# Sequence changes in a nanobody designed against 7,8-dihydroneopterin aldolase

The target was 7,8-dihydroneopterin aldolase from Gammaproteobacteria.

Target sequence: MEQADIDVVSIEGLTVETIIGVYDWEKEKKQQLVLDIQMSWDNQRAAVTDNIDDALDYALVSERVSAWVAEKPRQLIETVAEGVASLILNEFGVQNVEVRVAKPGAVPNAKTVAVSVRRSVFDSPFG

Starting nanobody, numbered sequentially: DVQLQASGGGSVQAGGSLRLSCVASQNIAGIYAMGWYRQVPGSQRERVALIARYRPMYAGSVEGRFTISRDNAKNSIYLQMNNLKPEDSAVYYCRAPEGDKYWGQGTQVTVSS

Predicted structure:
């Protein structure tokens, strides 16, 4: 029986207002996107040293992601999810990331619609 | 803009070692992650190693053979390359995050069999 040794830092429910969607009415008004982000990070060093410099700076990650999502209009939540994953891998040196982007109210009678991507820093084309 | 200058490349036989250096024009202590990349002509650049603060990470093809390190006092990152293989031949670049404005000038590594 094998266990994966995976530590994760999570940001849950990160809410960002942005222009998102393909329809004309969506291009005129900001909508909320809700992001859930899970990032591979060995938390053991920070736990032993109790030193913030050994931890993943999730506050900075949240700030950079929020700014990137809000920066310009996009049509697809798939594009948002991919861009957020790429940002985190490239700028924070996270080895693996999972990003879920939800667009509440996008489908009638659904609580929400979401796209999730999982990406690894060494599996992605450089860009 | 931060200027990055890679050096230390050269020609070596398979099984040999080289140490690459990358010196930045400005203080790198505030840069979260830095790394080494390589490119064979006609191909896209690929990541070789990253260091996030003090935590190194490697591509599978070089893990166990290459070691990345960072010296913030010298504004430098390094790549120690051991047990080199012909497949490691490429131009090596150092990079900080946020697009191409932190690209180092590449250094050629040539590994002969």
């Amino acid at each position: 029986m094998e266990q994966a040794d995976i530590d994760v830092v999570s940001i849950e429910g990160l809410t960002v207002e942005t222009i998102i969607g393909v329809y004309d009415w969506e291009k005129e008004k900001k909508q909320q996107l809700v992001l859930d982000i899970q990032m591979s990070w060995d938390n053991q060093r920070a736990a032993v040293t109790d030193n913030i410099d050994d931890a993943l700076d999730y506050a900075l990650v949240s700030e950079r992601v929020s700014a990137w999502v809000a920066e310009k209009p996009r049509q697809l939540i798939e594009t948002v999810a991919e861009g957020v994953a790429s940002l985190i891998l490239n700028e924070f040196g996270v080895q693996n990331v999972e990003v879920r982007v939800a667009k509440p109210g996008a489908v009638p009678n659904a609580k929400t619609v979401a796209v999730s991507v999982r990406r690894s820093v060494f599996d992605s084309p450089f860009g | 803009d931060v200027q990055l200058q890679a050096s230390g490349g050269g020609s070596v036989q398979a099984g040999g070692s080289l140490r690459l250096s990358c010196v930045a024009s400005q203080n790198i202590a505030g840069i979260y992650a830095m790394g080494w990349y390589r490119q064979v002509p006609g191909s896209q650049r690929e990541r070789v190693a990253l260091i996030a603060r003090y935590r190194p990470m490697y591509a599978g093809s070089v893990e166990g053979r290459f070691t990345i390190s960072r010296d913030n006092a010298k504004n430098s990152i390094y790549l120690q390359m051991n047990n080199l293989k012909p497949e490691d031949s490429a131009v090596y670049y150092c990079r900080a995050p946020e697009g191409d404005k932190y690209w180092g000038q590449g250094t050629q590594v040539t590994v002969s069999s």

Nothing was measured experimentally; all structures and binding outcomes are computational predictions.

## Trial 1: Y32F/L50P/P97L

Binder Tyr32 lay against target Phe92, Leu50 against target Val121 and Phe122, and Pro97 against target Asn90 and Glu91. There was reason to expect that Y32F/L50P/P97L made binding much weaker. The variant could not be placed reliably, perhaps because proline distorted the strand at position 50.

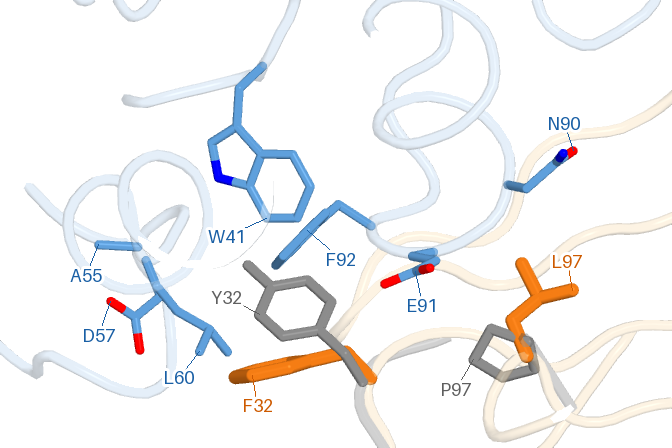
Y32F/P97L overlaid on the parent pose near target Glu91 and Phe92, with old side chains gray, new ones orange and target residues blue. Only one of the repeated predictions is pictured each time, with dashes for its possible hydrogen bonds; some don't hold up in repeat predictions, and the text doesn't count them.

## Trial 2: Y32N/R53L

Binder Tyr32 contacted target Phe92, while Arg53 grazed target Asp53 and Asp57. Given Y32N/R53L, the variant was expected to fall short of the parent sequence in binding. Its placement was uncertain, but removing a positive charge near aspartates may have contributed.

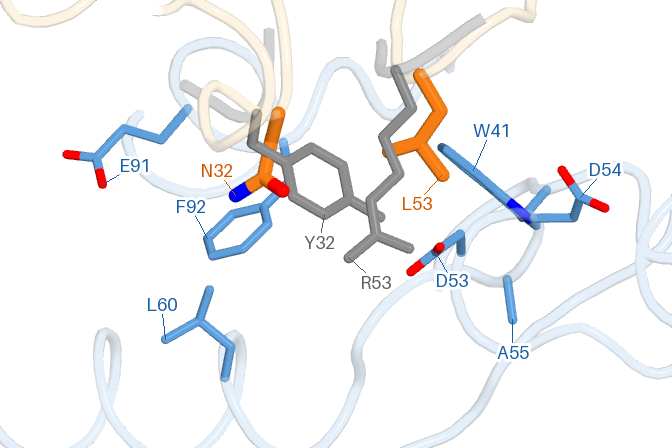
Y32N/R53L near target Asp53 and Phe92.

## Trial 3: A33H/R55D/R95L

Binder Ala33 met target Phe92, Arg55 brushed target Trp41 and Asp42, and Arg95 rested on target Phe126. Variant A33H/R55D/R95L was predicted to be strongly affinity-lowering. No dependable complex emerged, possibly because trading two arginines for acidic and neutral residues suited this acidic surface poorly.

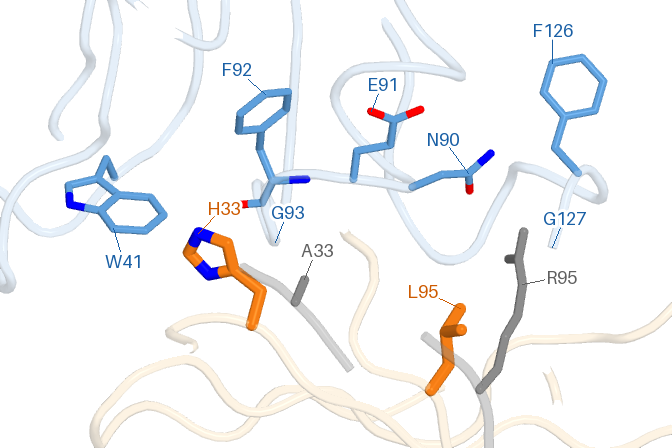
A33H/R95L near target Phe92 and Phe126.

## Trial 4: Y32F/R53G/Y58D

Binder Tyr32 leaned on target Phe92, while Arg53 and Tyr58 only skirted target Asp53 and Phe122, respectively. For predicted binding, Y32F/R53G/Y58D was highly detrimental. The binding geometry was unresolved, although the shift toward negative charge was again a plausible cause.

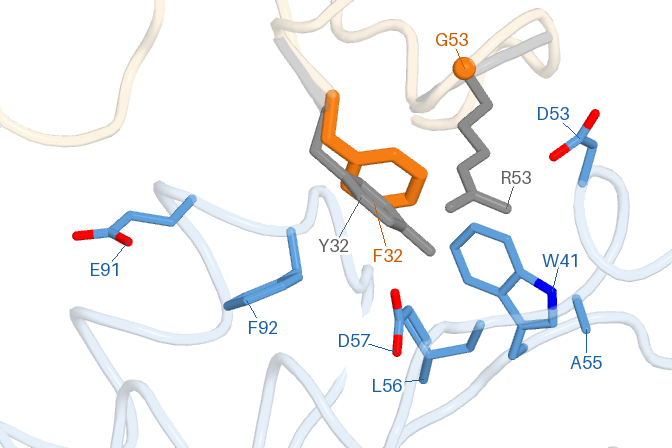
Y32F/R53G overlaid on the parent pose near target Asp53 and Phe92.

## Trial 5: Y54H/R55Q

In the binder's CDR2, Tyr54 scarcely reached target Asp54, and Arg55 lightly touched target Trp41 and Asp42. Introduced into the parent sequence, Y54H/R55Q produced a computed gain in binding and was carried forward.

His54 remained peripheral, but Gln55 settled against target Trp41 and Asp42 and hydrogen-bonded to the Asp42 backbone. Binder Tyr32 also gained contact with target Asp57. Together these may have outweighed the packing lost by binder Arg95 and Pro97.

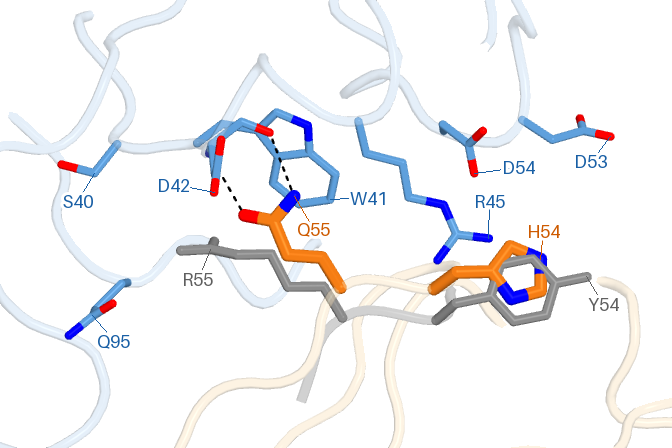
Y54H/R55Q near target Trp41, Asp42 and Asp54.

## Trial 6: A33L

Binder Ala33 now made only marginal contact with target Glu91, Phe92 and Gly93. Relative to the parent sequence, A33L was predicted to bind about the same and was not kept. Leucine packed against all three residues, but binder Ala52 lost target Gly93 and Pro97 lost target Asn90, suggesting an even trade.

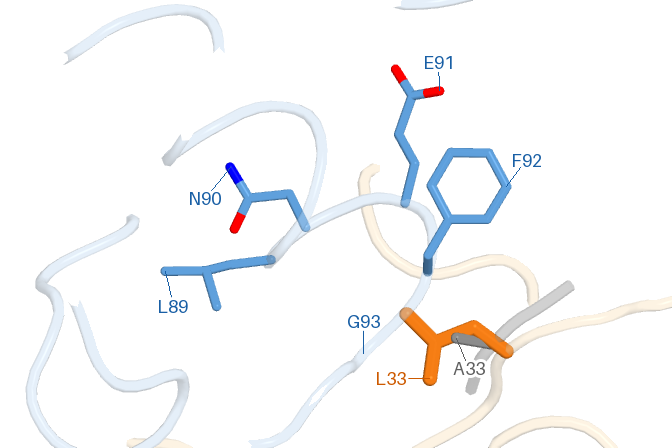
A33L near target Glu91, Phe92 and Gly93.

## Trial 7: L50E/R53L/E98R

Binder Leu50 covered target Val121 and Phe122, and Glu98 touched target Glu91. Arg53 now formed a salt bridge with target Asp53 and a hydrogen bond to the target Ala55 backbone. There was reason to expect that L50E/R53L/E98R made binding far weaker. No reliable pose was found; a charge against hydrophobic residues and the missing salt bridge were both likely liabilities.

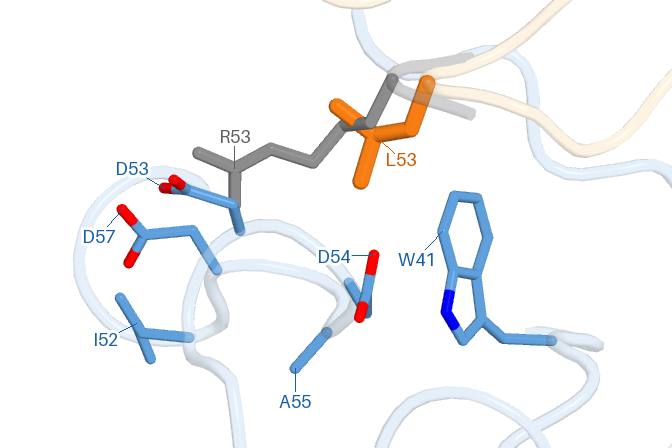
R53L near target Asp53 and Ala55.

## Trial 8: A33G/L50A/A59L

Binder Ala33 sat loosely by target Phe92, while Leu50 and Ala59 both met target Phe122. Given A33G/L50A/A59L, binding was expected to fall far short of the parent sequence. The new contacts were uncertain, but shrinking one partner of target Phe122 while enlarging another may have spoiled the fit.

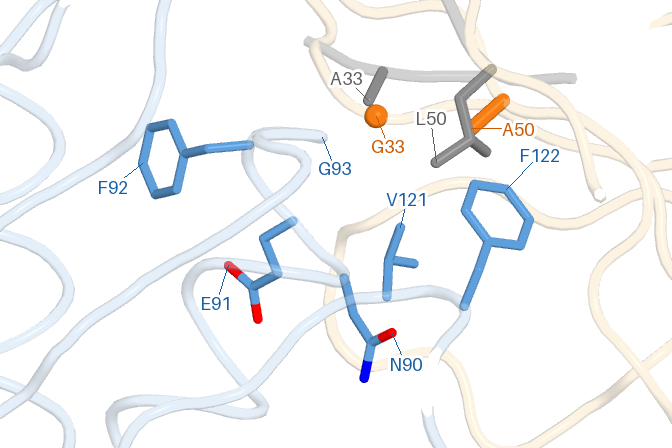
A33G/L50A near target Phe92, Val121 and Phe122.

## Trial 9: Y32T/R53E

Binder Tyr32 contacted target Leu56, Asp57, Leu60 and Phe92, and Arg53 paired with target Asp53. Variant Y32T/R53E was modelled as strongly affinity-lowering. Thr32 retained only target Phe92, and Glu53 hardly reached target Asp53, consistent with charge repulsion compounding reduced packing.

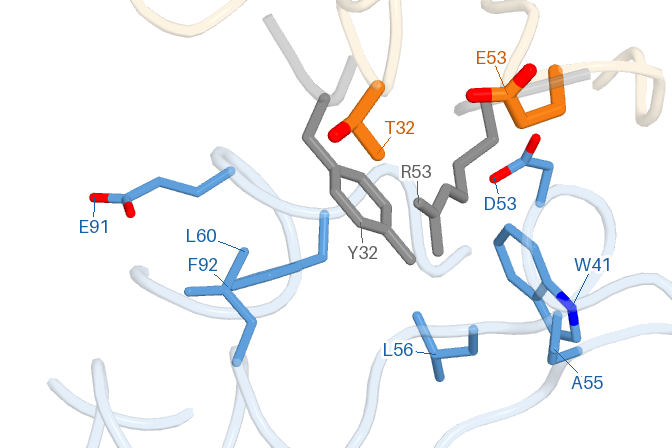
Y32T/R53E near target Asp53, Leu60 and Phe92.

## Trial 10: Y32H/R53S/Y58L

Binder Tyr32 and Arg53 started from those same contacts, with Tyr58 at the edge of target Phe122. In terms of computed binding, Y32H/R53S/Y58L was detrimental.

His32 and Ser53 both reached target Trp41 and hydrogen-bonded to the target backbone, while Leu58 stayed marginal. These contacts apparently did not offset losing the salt bridge and the packing of binder Arg45 against target Phe126.

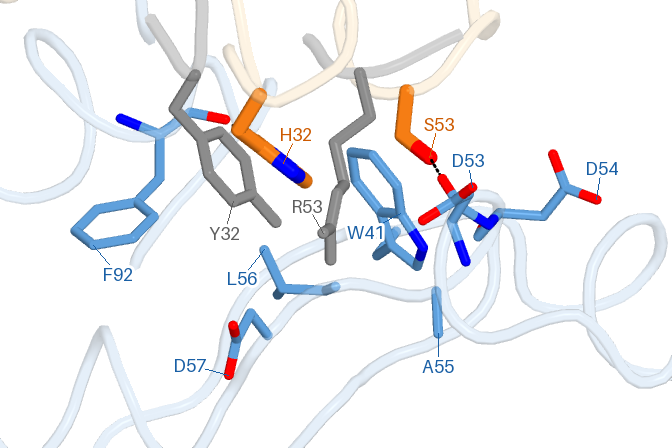
Y32H/R53S near target Trp41, Asp53 and Phe92.

## Trial 11: R53K/Y58V/G99V

Binder Arg53 engaged target Asp53 and Ala55, Tyr58 grazed target Phe122, and Gly99 had no consistent partner. Introduced into the parent sequence, R53K/Y58V/G99V produced a predicted gain in binding and was adopted.

Lys53 kept the positive charge and the hydrogen bond to target Ala55, but not the salt bridge. Neither valine made firm contact, and binder Pro97 lost target Asn90, so the contacts did not explain the gain.

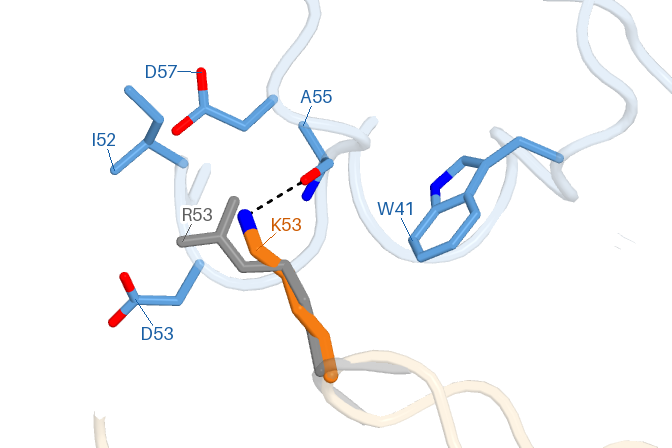
R53K near target Asp53, Ala55 and Asp57.

## Trial 12: G30R/A33L/E98K

Binder Gly30 and Glu98 lacked stable contacts, and Ala33 skimmed target Asn90 through Gly93. Relative to the parent sequence, G30R/A33L/E98K was predicted to bind better and was retained.

Leu33 met target Gly93 and Lys98 met target Glu91, while Arg30 remained free. Binder Tyr32 and Arg47 gained hydrogen bonds to the backbones of target Phe92 and Ser124, respectively, although Tyr32 left target Leu56 and Asp57. Since A33L alone had been neutral, the added positive charge may have helped.

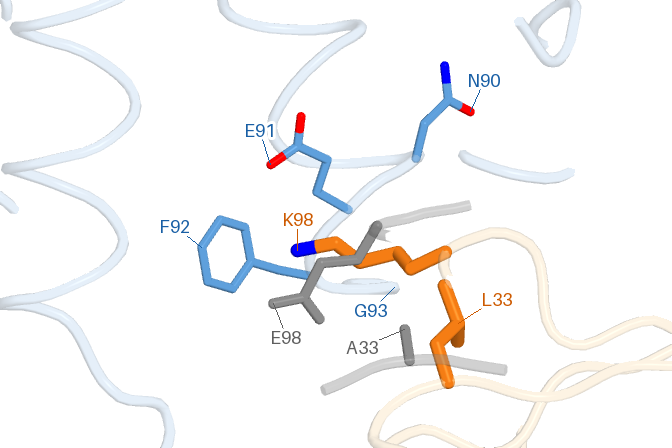
A33L/E98K near target Glu91 and Gly93.

## Trial 13: Y32D

Binder Tyr32 rested on target Phe92 and hydrogen-bonded to its backbone. There was reason to expect that Y32D made binding neither appreciably stronger nor weaker, and it was not kept. Asp32 made no lasting contact, suggesting that the aromatic ring was dispensable in this background.

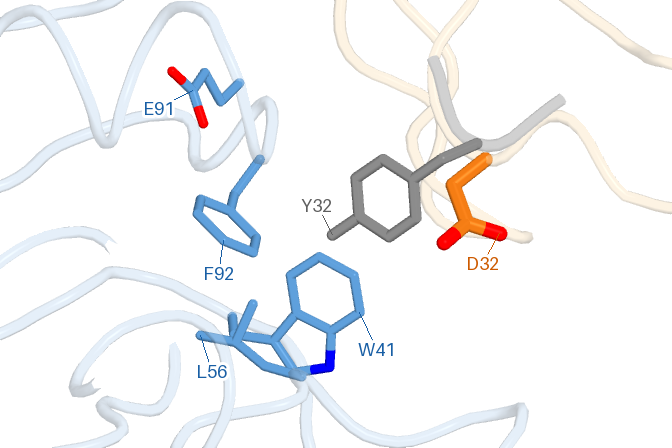
Y32D near target Trp41 and Phe92.

## Trial 14: Y32D/P97V/K101E

Binder Tyr32 still engaged target Phe92, whereas Pro97 and Lys101 had no regular partners. Given Y32D/P97V/K101E, the variant was expected to surpass the parent sequence in binding, and it became the new parent.

Asp32 touched target Phe92 but lay near the like-charged target Asp57, and Glu101 stayed unengaged. Val97 and Leu33 packed against target Glu91, Leu33 also reached target Phe92, and Arg95 hydrogen-bonded to the target Asn90 backbone. A closer fit along this stretch may have outweighed contacts lost by binder Arg45, Lys53 and Met57.

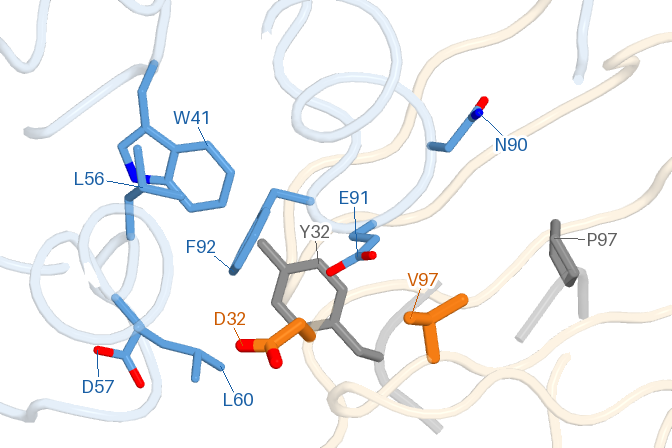
Y32D/P97V near target Asp57, Glu91 and Phe92.

## Trial 15: I31F

Binder Ile31, in CDR1, had no persistent target contact. Variant I31F was predicted to be affinity-enhancing and was carried forward. Phe31 had none either, but binder His54 gained a hydrogen bond to target Asp54 and Lys98 reached target Leu60. The effect was probably indirect, perhaps through loop positioning.

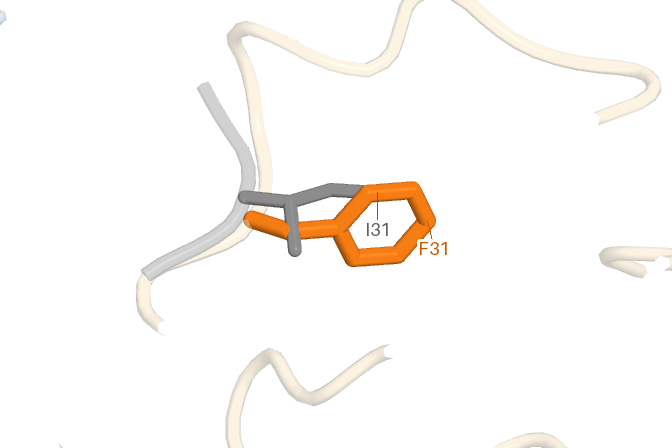
I31F, with no target residue close enough to draw.

## Trial 16: L50N/V99E

Binder Leu50 contacted target Val121 and Phe122, and Val99 now lay against target Leu60 and Arg64. For modelled binding, L50N/V99E was detrimental. Asn50 kept only target Phe122 and Glu99 only target Arg64. Each polar replacement thus lost a hydrophobic partner, and either could have been responsible.

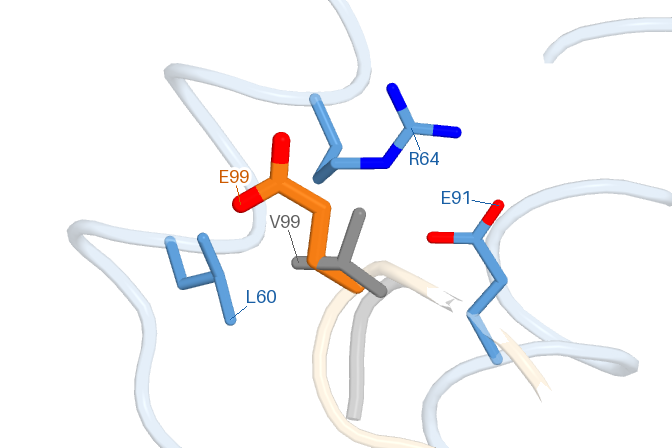
V99E near target Leu60 and Arg64.

## Trial 17: A59D

Binder Ala59 sat against target Phe122. Introduced into the parent sequence, A59D produced essentially no net change in predicted binding and was not kept. Asp59 preserved the contact, suggesting that this position was exposed enough to tolerate a charge.

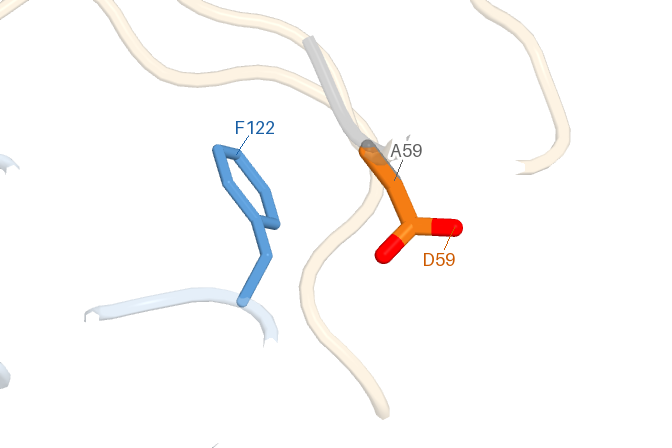
A59D beside target Phe122.

## Final design

The best design came from trial 15 and was predicted to bind far better than the starting nanobody. It carried G30R/I31F/Y32D/A33L/R53K/Y54H/R55Q/Y58V/P97V/E98K/G99V/K101E.

Final sequence: DVQLQASGGGSVQAGGSLRLSCVASQNIARFDLMGWYRQVPGSQRERVALIAKHQPMVAGSVEGRFTISRDNAKNSIYLQMNNLKPEDSAVYYCRAVKVDEYWGQGTQVTVSS

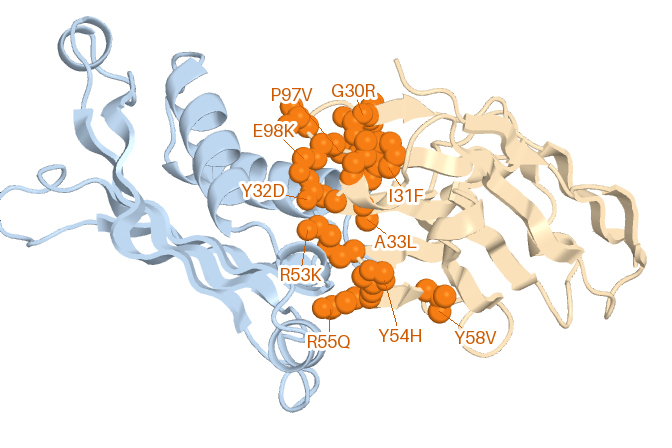
The final complex, with the target pale blue, the binder pale orange and changed side chains as orange spheres.

## What the predictions favored

The predictions favored nonpolar packing around target Val121, Phe122 and Phe126. Binder Leu50, Met57 and Ala59 surrounded Phe122, while Tyr37, Arg95 and Trp103 met Phe126. Binder Arg47 spanned this patch and added hydrogen bonds. Aliphatic side chains also suited binder positions 33 and 97, beside target Glu91, and position 99, beside target Leu60. Several of these residues, including Tyr37, Arg47 and Trp103, were never varied, so their importance was inferred from contacts.

Near the target's aspartates, the predictions favored basic or hydrogen-bonding side chains. Binder Lys53 bonded to the target Ala55 backbone, His54 to target Asp54 and Gln55 to the target Asp42 backbone, while Lys98 formed a salt bridge with target Asp57. Aspartate was nevertheless tolerated at binder positions 32 and 59, and phenylalanine was preferred to isoleucine at 31 without direct contact.

The predictions argued against replacing binder Leu50 with proline, alanine or a polar residue, and against removing the positive charge at binder position 53. Every such variant fared worse, although each also carried other changes.